Designing a minibinder against a Xanthomonadaceae DUF695 protein

The target was a DUF695 domain-containing protein from Xanthomonadaceae, possibly a single domain of it. Its site comprised several strands, neighbouring helices and loops, and the N-terminal tail.

Target sequence: MDTDRQDWTLYDTDDAEDGPRVWQIREAFPDGLKPAAFPVAVIVEWQYADEGLPDPDTLAALHAFEADLAPLDAPEGDALLTHVIRGGGISELCWYVRDQEAFMQGFNQVLAGKPRYPLAIEFLEDPEWDYRRSIVENFAH

Starting 65-residue binder: MRKIKVSEMLKAFEENDPLGNRDFEARSEETGDVFRLRAEPSPVTGKLQLVVLNDEGRPLPILDV

Folding the sequences together gives this model.
């Protein structure tokens, strides 16, 4: 059992406009962490379908991809995985990172020799973590 | 919408301690939402991981925990 994720919250939603989605959001970070020290959001999208939730074979592929990325989650690492969202045919992983170039060098290195995953990667300068806040606020009281 | 903390899912597993072959329930203390879970070996790591099941008994597509 992987207890490193105990500070995460799971939501599932299903509304008429967006269809079913599953959201996993990291709620706690190390004491004293400053968002500005991790100023770039790296948003990795995998389009697995035109719509809906992944089927079992797709989910297995996503889990293999996530396992390949596990070295990026080192305890004193320069990247923080902050959410995973799946639905509408798209899987989104988001890291906030100290340095975009260094992160991408490590990202490409851990994937070297692995299958070519169908990824689209976006970078957002976000030192105040406004993107994460917008997602968390979907579920605020 | 349903909501549950991963810590609450882990606590339910510890309290039920299934040997990875029976479903059990976890309840959100904040919302009362109930989720059906199963502990089973990860096909990638071989370690037990929690699988969250929908009403049809199929896994929700979550990052493994």
């Amino acid at each position: 059992m992987d207890t490193d994720r105990q500070d995460w919250t799971l939501y599932d939603t299903d509304d008429a406009e967006d269809g079913p989605r599953v959201w996993q959001i990291r709620e706690a970070f190390p004491d004293g962490l400053k968002p500005a020290a991790f100023p770039v959001a790296v948003i990795v999208e995998w389009q697995y379908a035109d719509e809906g939730l992944p089927d079992p074979d797709t989910l297995a592929a996503l889990h293999a991809f996530e396992a390949d990325l596990a070295p990026l989650d080192a305890p004193e690492g320069d990247a923080l995985l902050t959410h995973v969202i799946r639905g509408g045919g798209i899987s989104e992983l988001c890291w906030y990172v100290r340095d975009q170039e260094a992160f991408m060098q490590g990202f490409n290195q851990v994937l070297a020799g692995k299958p070519r995953y169908p990824l689209a990667i976006e970078f957002l300068e976000d030192p105040e973590w406004d993107y994460r806040r917008s997602i968390v606020e979907n579920f605020a009281h | 919408m349903r909501k549950i903390k991963v810590s609450e899912m882990l606590k339910a597993f510890e309290e039920n301690d299934p040997l990875g072959n029976r479903d059990f329930e976890a309840r959100s203390e904040e919302t009362g939402d109930v989720f059906r879970l199963r502990a089973e070996p990860s096909p990638v790591t071989g370690k037990l991981q929690l699988v969250v099941l929908n009403d049809e008994g199929r896994p929700l597509p979550i990052l493994d925990v």

All structures and binding effects were computed predictions, not measurements.

The binder's first strand paired with the target's backbone at Leu10 and Asp12. Its helix met the target's tail, and its last strand lay across target Val22, Gln24 and Arg86. Each trial made swaps in the parent sequence, the best binder so far, and these were discarded unless stated otherwise.

Trial 1 changed lysine 47 to arginine and glutamate 56 to lysine, neither in steady contact with the target. It came out far behind in the prediction. The binder could not be placed reliably, which the original contacts did not explain.

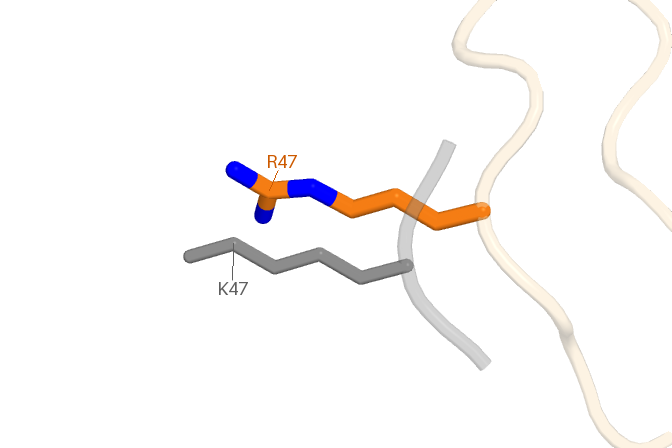
Lysine 47 to arginine, with no target residue near enough to draw; close-ups show old side chains gray, new ones orange and target residues blue. The close-ups each come from a single predicted structure, whose polar contacts are dashed; the text goes by what most predictions agree on, which may be fewer bonds.

Trial 2 swapped lysine 3 to arginine, leucine 50 to histidine and leucine 63 to isoleucine. On the target, the first had touched Thr9 and Tyr11, the second Met1, and the third Arg5, Gln24, Glu66 and Val84. The set was predicted to diminish binding. Packing on target Thr9, Met1, Arg5 and Glu66 disappeared at these positions, suggesting a looser fit.

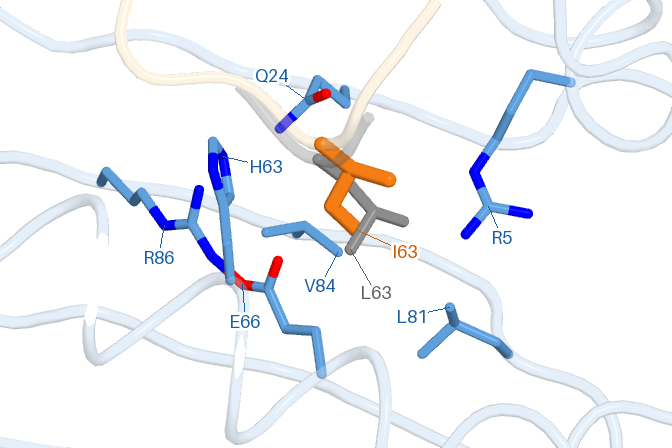
Leucine 63 to isoleucine, with target Arg5, Gln24, Glu66 and Val84.

Trial 3 combined arginine 2 to glutamine, leucine 48 to methionine and isoleucine 62 to valine. The arginine had salt-bridged target Asp12, the leucine's backbone had bonded to target Met1, and the isoleucine had packed against target Leu10 and Gln24. The combination was predicted to be strongly deleterious. No dependable complex emerged, perhaps partly because neutral glutamine cannot form a salt bridge.

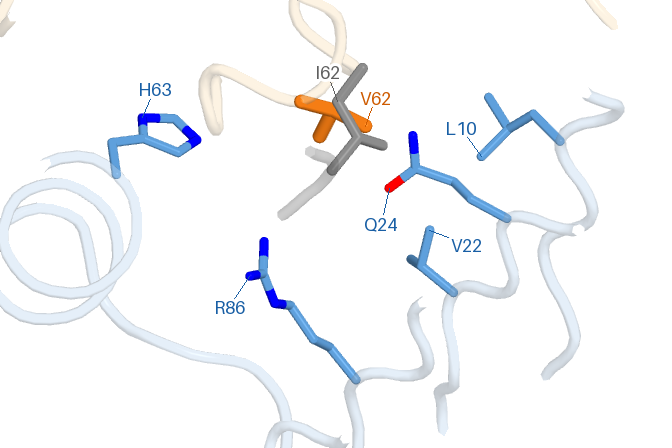
Isoleucine 62 to valine, overlaid on the parent's pose with target Leu10 and Gln24.

Trial 4 changed arginine 2 to proline, isoleucine 4 to valine and valine 65 to threonine. The first two had paired with target Asp12 and Leu10, while the third only grazed the target. It fell far behind in the prediction. Its placement was uncertain, plausibly because proline lacks both the charge and the backbone NH for this pairing.

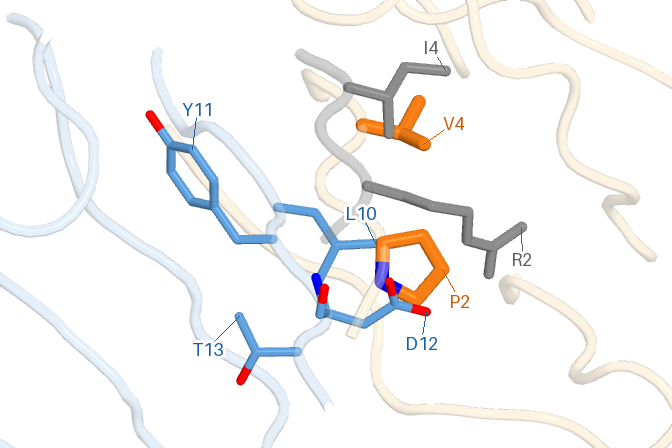
Arginine 2 to proline and isoleucine 4 to valine, overlaid on the parent's pose with target Leu10 and Asp12.

Trial 5 swapped isoleucine 4 to tryptophan, leucine 48 to phenylalanine and proline 59 to tyrosine. These had met target Leu10, Met1 and, faintly, Leu59, respectively. Predicted binding diminished sharply. The tryptophan kept the strand pairing, but hydrogen bonds from the binder's backbone to target Met1 and His63 vanished, possibly displaced by the added bulk.

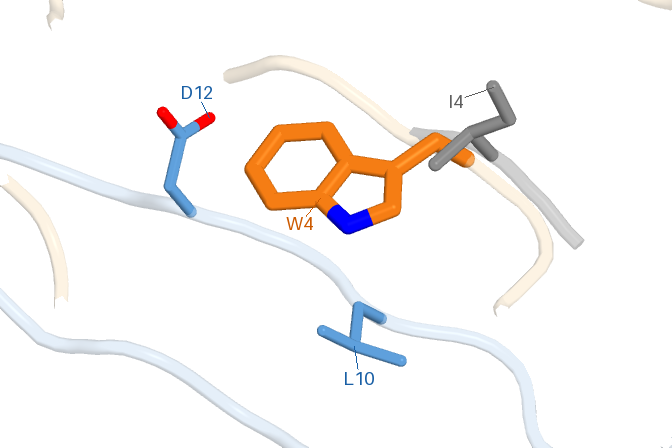
Isoleucine 4 to tryptophan, beside target Leu10 and Asp12.

Trial 6 changed methionine 9 to isoleucine and leucine 50 to isoleucine. The methionine had brushed target Leu10, and the leucine had rested on target Met1. The variant came out behind in the prediction. Both contacts faded and the binder shifted, so the cost may have reflected overall seating.

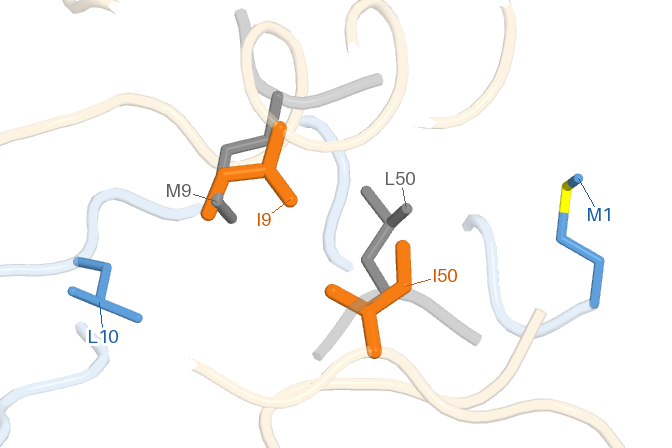
Methionine 9 and leucine 50 to isoleucine, with target Met1 and Leu10.

Trial 7 combined leucine 10 to tyrosine, lysine 47 to arginine and leucine 50 to isoleucine. Both leucines had touched target Met1, the first also Gln6, while the lysine had no steady partner. The swaps were predicted to boost binding and entered the parent sequence. The tyrosine hydrogen-bonded to the target's backbone at Thr3 and Arg5, the arginine salt-bridged target Asp2, and the isoleucine retained target Met1. A fuller grip on the tail probably helped, though no swap was tested alone.

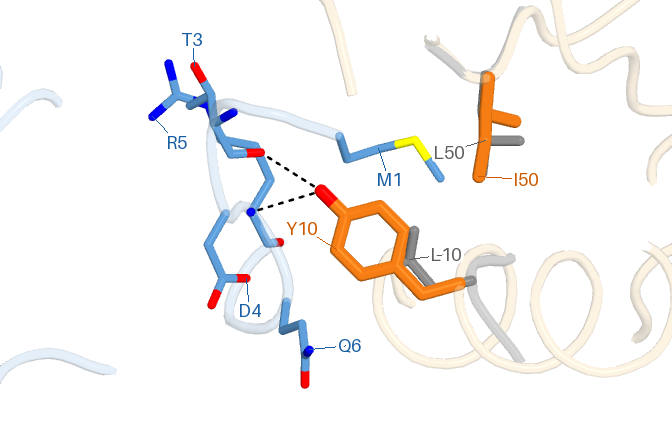
Leucine 10 to tyrosine and leucine 50 to isoleucine, with target Met1, Thr3, Arg5 and Gln6.

Trial 8 changed methionine 1 to proline and leucine 19 to lysine. Only the methionine had steady contacts, with target Thr13 and Phe139. The pair was predicted to be highly deleterious. Proline merely skimmed target Asp12 and Thr13, probably lacking methionine's flexible, nonpolar reach.

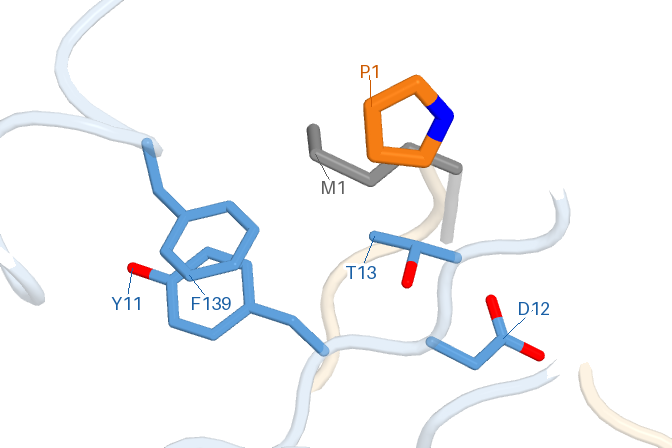
Methionine 1 to proline, near target Asp12, Thr13 and Phe139.

Trial 9 paired methionine 1 to proline with serine 7 to alanine, the serine having touched target Gln6. It landed far behind in the prediction. Alanine kept that contact, while proline held target Phe139 but not Thr13, again suggesting that the longer methionine fitted better.

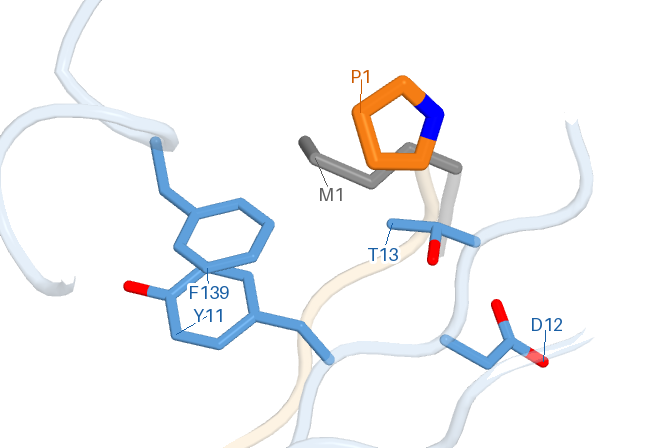
Methionine 1 to proline, with target Tyr11, Thr13 and Phe139.

Trial 10 swapped lysine 3 to serine and phenylalanine 13 to leucine. The lysine had lain against target Thr9 and Tyr11, and the phenylalanine against target Met1. Binding was predicted to diminish greatly. The replacements lost target Thr9 and Met1, presumably because smaller side chains offered less packing surface.

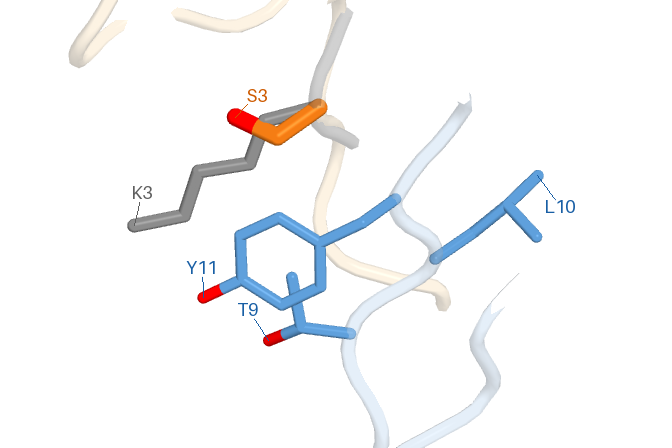
Lysine 3 to serine, beside target Thr9 and Tyr11.

Trial 11 changed arginine 47 to aspartate and proline 61 to aspartate. The arginine had paired with target Asp2, and the proline had nestled among target Val22, Leu53, Pro54 and Leu59. The swaps were predicted to be severely deleterious. No reliable binding arrangement appeared; repulsion from target Asp2 and a charge in a nonpolar patch were both plausible causes.

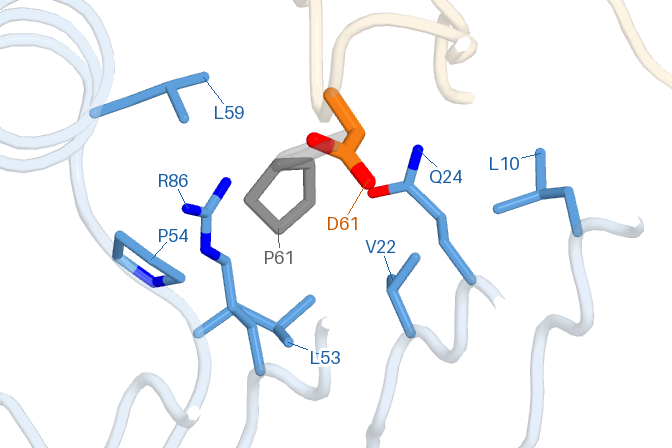
Proline 61 to aspartate, overlaid on the parent's pose with target Val22, Leu53, Pro54 and Leu59.

Trial 12 swapped isoleucine 4 to serine and arginine 47 to lysine, the partners of target Leu10 and Asp2, respectively. The prediction put it far behind. The complex was poorly defined, perhaps because small, polar serine could not cover the target's leucine.

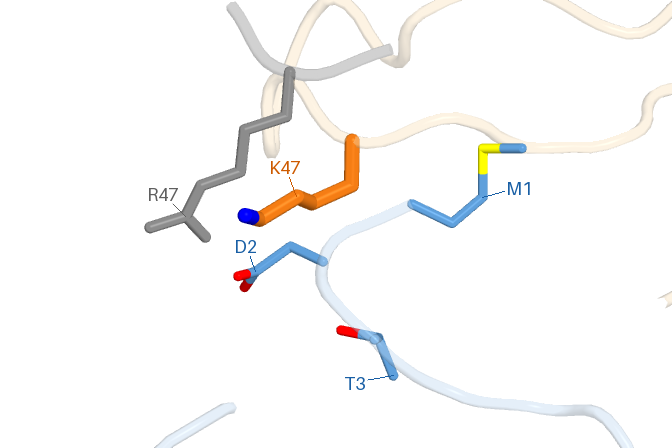
Arginine 47 to lysine, overlaid on the parent's pose with target Asp2.

Trial 13 combined lysine 3 to glutamate, glutamate 30 to aspartate and valine 44 to phenylalanine. On the target, the lysine had met Thr9 and Tyr11, the glutamate had grazed His141, and the valine had touched His63. Predicted binding diminished steeply. Binder Glu3 hydrogen-bonded to target His141 and binder Phe44 reached target Ala64, but lost contacts with target Thr9 and Arg5 may have outweighed these gains.

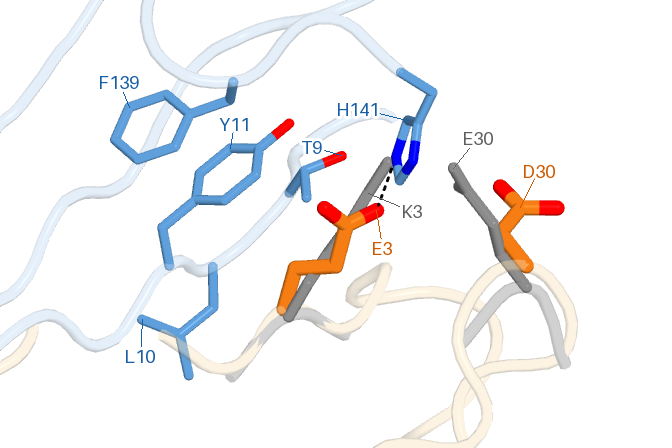
Lysine 3 to glutamate and glutamate 30 to aspartate, with target Thr9, Tyr11 and His141.

Trial 14 changed lysine 3 to phenylalanine, isoleucine 50 to valine and aspartate 64 to glutamate. Besides the lysine's strand contacts, the isoleucine had touched target Met1, and the aspartate had skimmed target Arg5, His63 and Glu66. It came out far behind in the prediction. Phenylalanine preserved the lysine's packing partners, but valine fell short of target Met1, possibly loosening the tail.

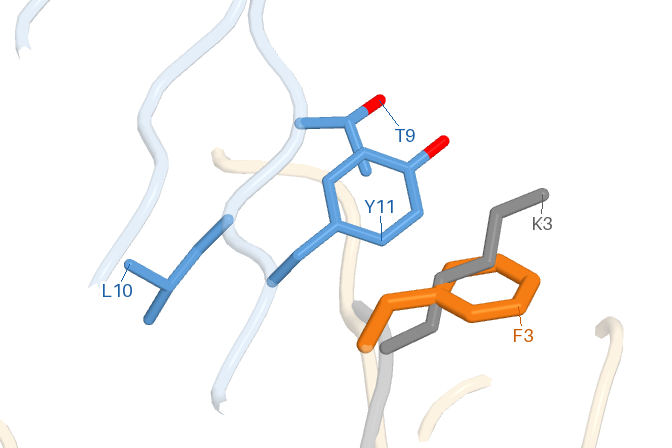
Lysine 3 to phenylalanine, against target Thr9 and Tyr11.

Trial 15 swapped valine 44 to lysine and valine 65 to alanine, which had packed against target His63 and Arg5, respectively. The pair was predicted to be very deleterious. Both contacts went, with the lysine moving to target Ala64, and packing on target Leu10 and Gln24 thinned elsewhere. Reduced nonpolar contact was a likely cause.

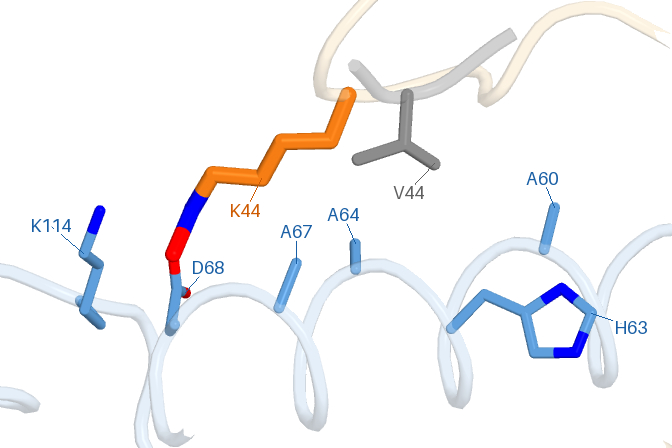
Valine 44 to lysine, near target His63 and Ala64.

Trial 16 changed glycine 20 to proline and proline 61 to threonine. The glycine had no steady partner, while the old proline had occupied the target's patch of Val22, Leu53, Pro54 and Leu59. The variant came out ahead in the prediction and became the parent sequence. Threonine hydrogen-bonded to target Gln24 and Arg86. The binder shifted, bringing its Met9 onto target Leu10 and its Arg58 onto target Leu53, while its helix released target Met1. The new hydrogen bonds probably helped, although binder Pro20, still without a partner, may have stiffened its loop.

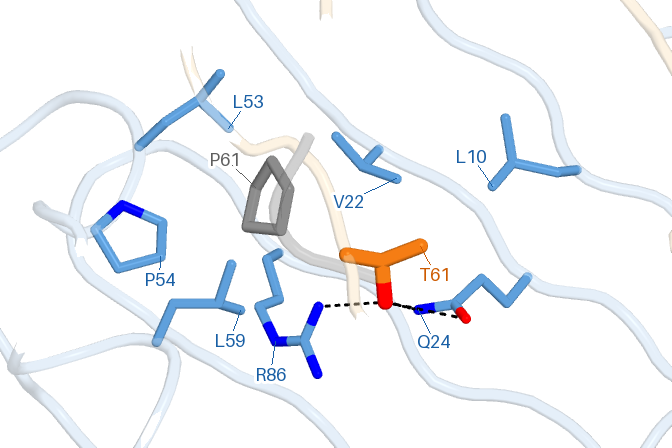
Proline 61 to threonine, with target Val22, Gln24 and Arg86.

Trial 17 swapped arginine 2 to asparagine and lysine 5 to glutamate. The arginine had salt-bridged target Asp12, and the lysine had lightly touched target Trp8 and Thr9. Binding was predicted to diminish drastically. The binder found no trustworthy position, consistent with a need for the salt bridge, though the charge reversal could also have mattered.

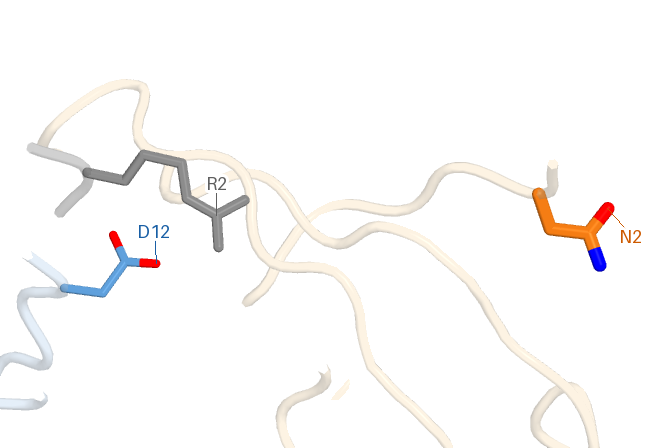
Arginine 2 to asparagine, overlaid on the parent's pose with target Asp12.

The best design came from trial 16 and stood far ahead of the start in the prediction, with a confidently modelled interface. It carried leucine 10 to tyrosine, glycine 20 to proline, lysine 47 to arginine, leucine 50 to isoleucine and proline 61 to threonine.

Final sequence: MRKIKVSEMYKAFEENDPLPNRDFEARSEETGDVFRLRAEPSPVTGRLQIVVLNDEGRPLTILDV

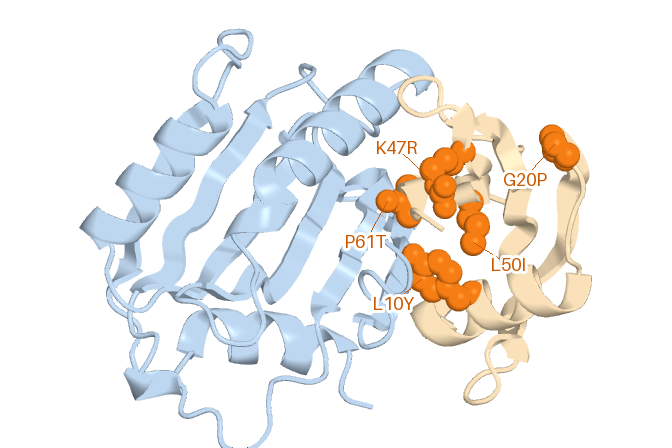
The whole final complex, with the target pale blue, the binder pale orange and side chains differing from the start as orange spheres.

Because swaps always came in groups, preferences at single positions remained inferences. The predictions favored a binder strand paired along target Leu10 to Asp12. Here the binder did best with a long nonpolar Met1 against target Phe139, a positive Arg2 facing target Asp12, Lys3 across target Thr9 and Tyr11, and a hydrophobic Ile4 joining its Met9 and Phe35 around target Leu10.

They also favored neutral hydrogen-bonding side chains: binder Tyr10 for the backbone of the target's tail, finally at Asp4, and binder Thr61 for target Gln24 and Arg86, between the binder's nonpolar Leu60 and Ile62. Binder Pro20, Arg47 and Ile50 were retained without steady final contacts. The predictions disfavored designs that removed the charge at binder position 2, placed proline at 1, changed the size of 4, put aspartate at 47 and 61, or trimmed nonpolar packing.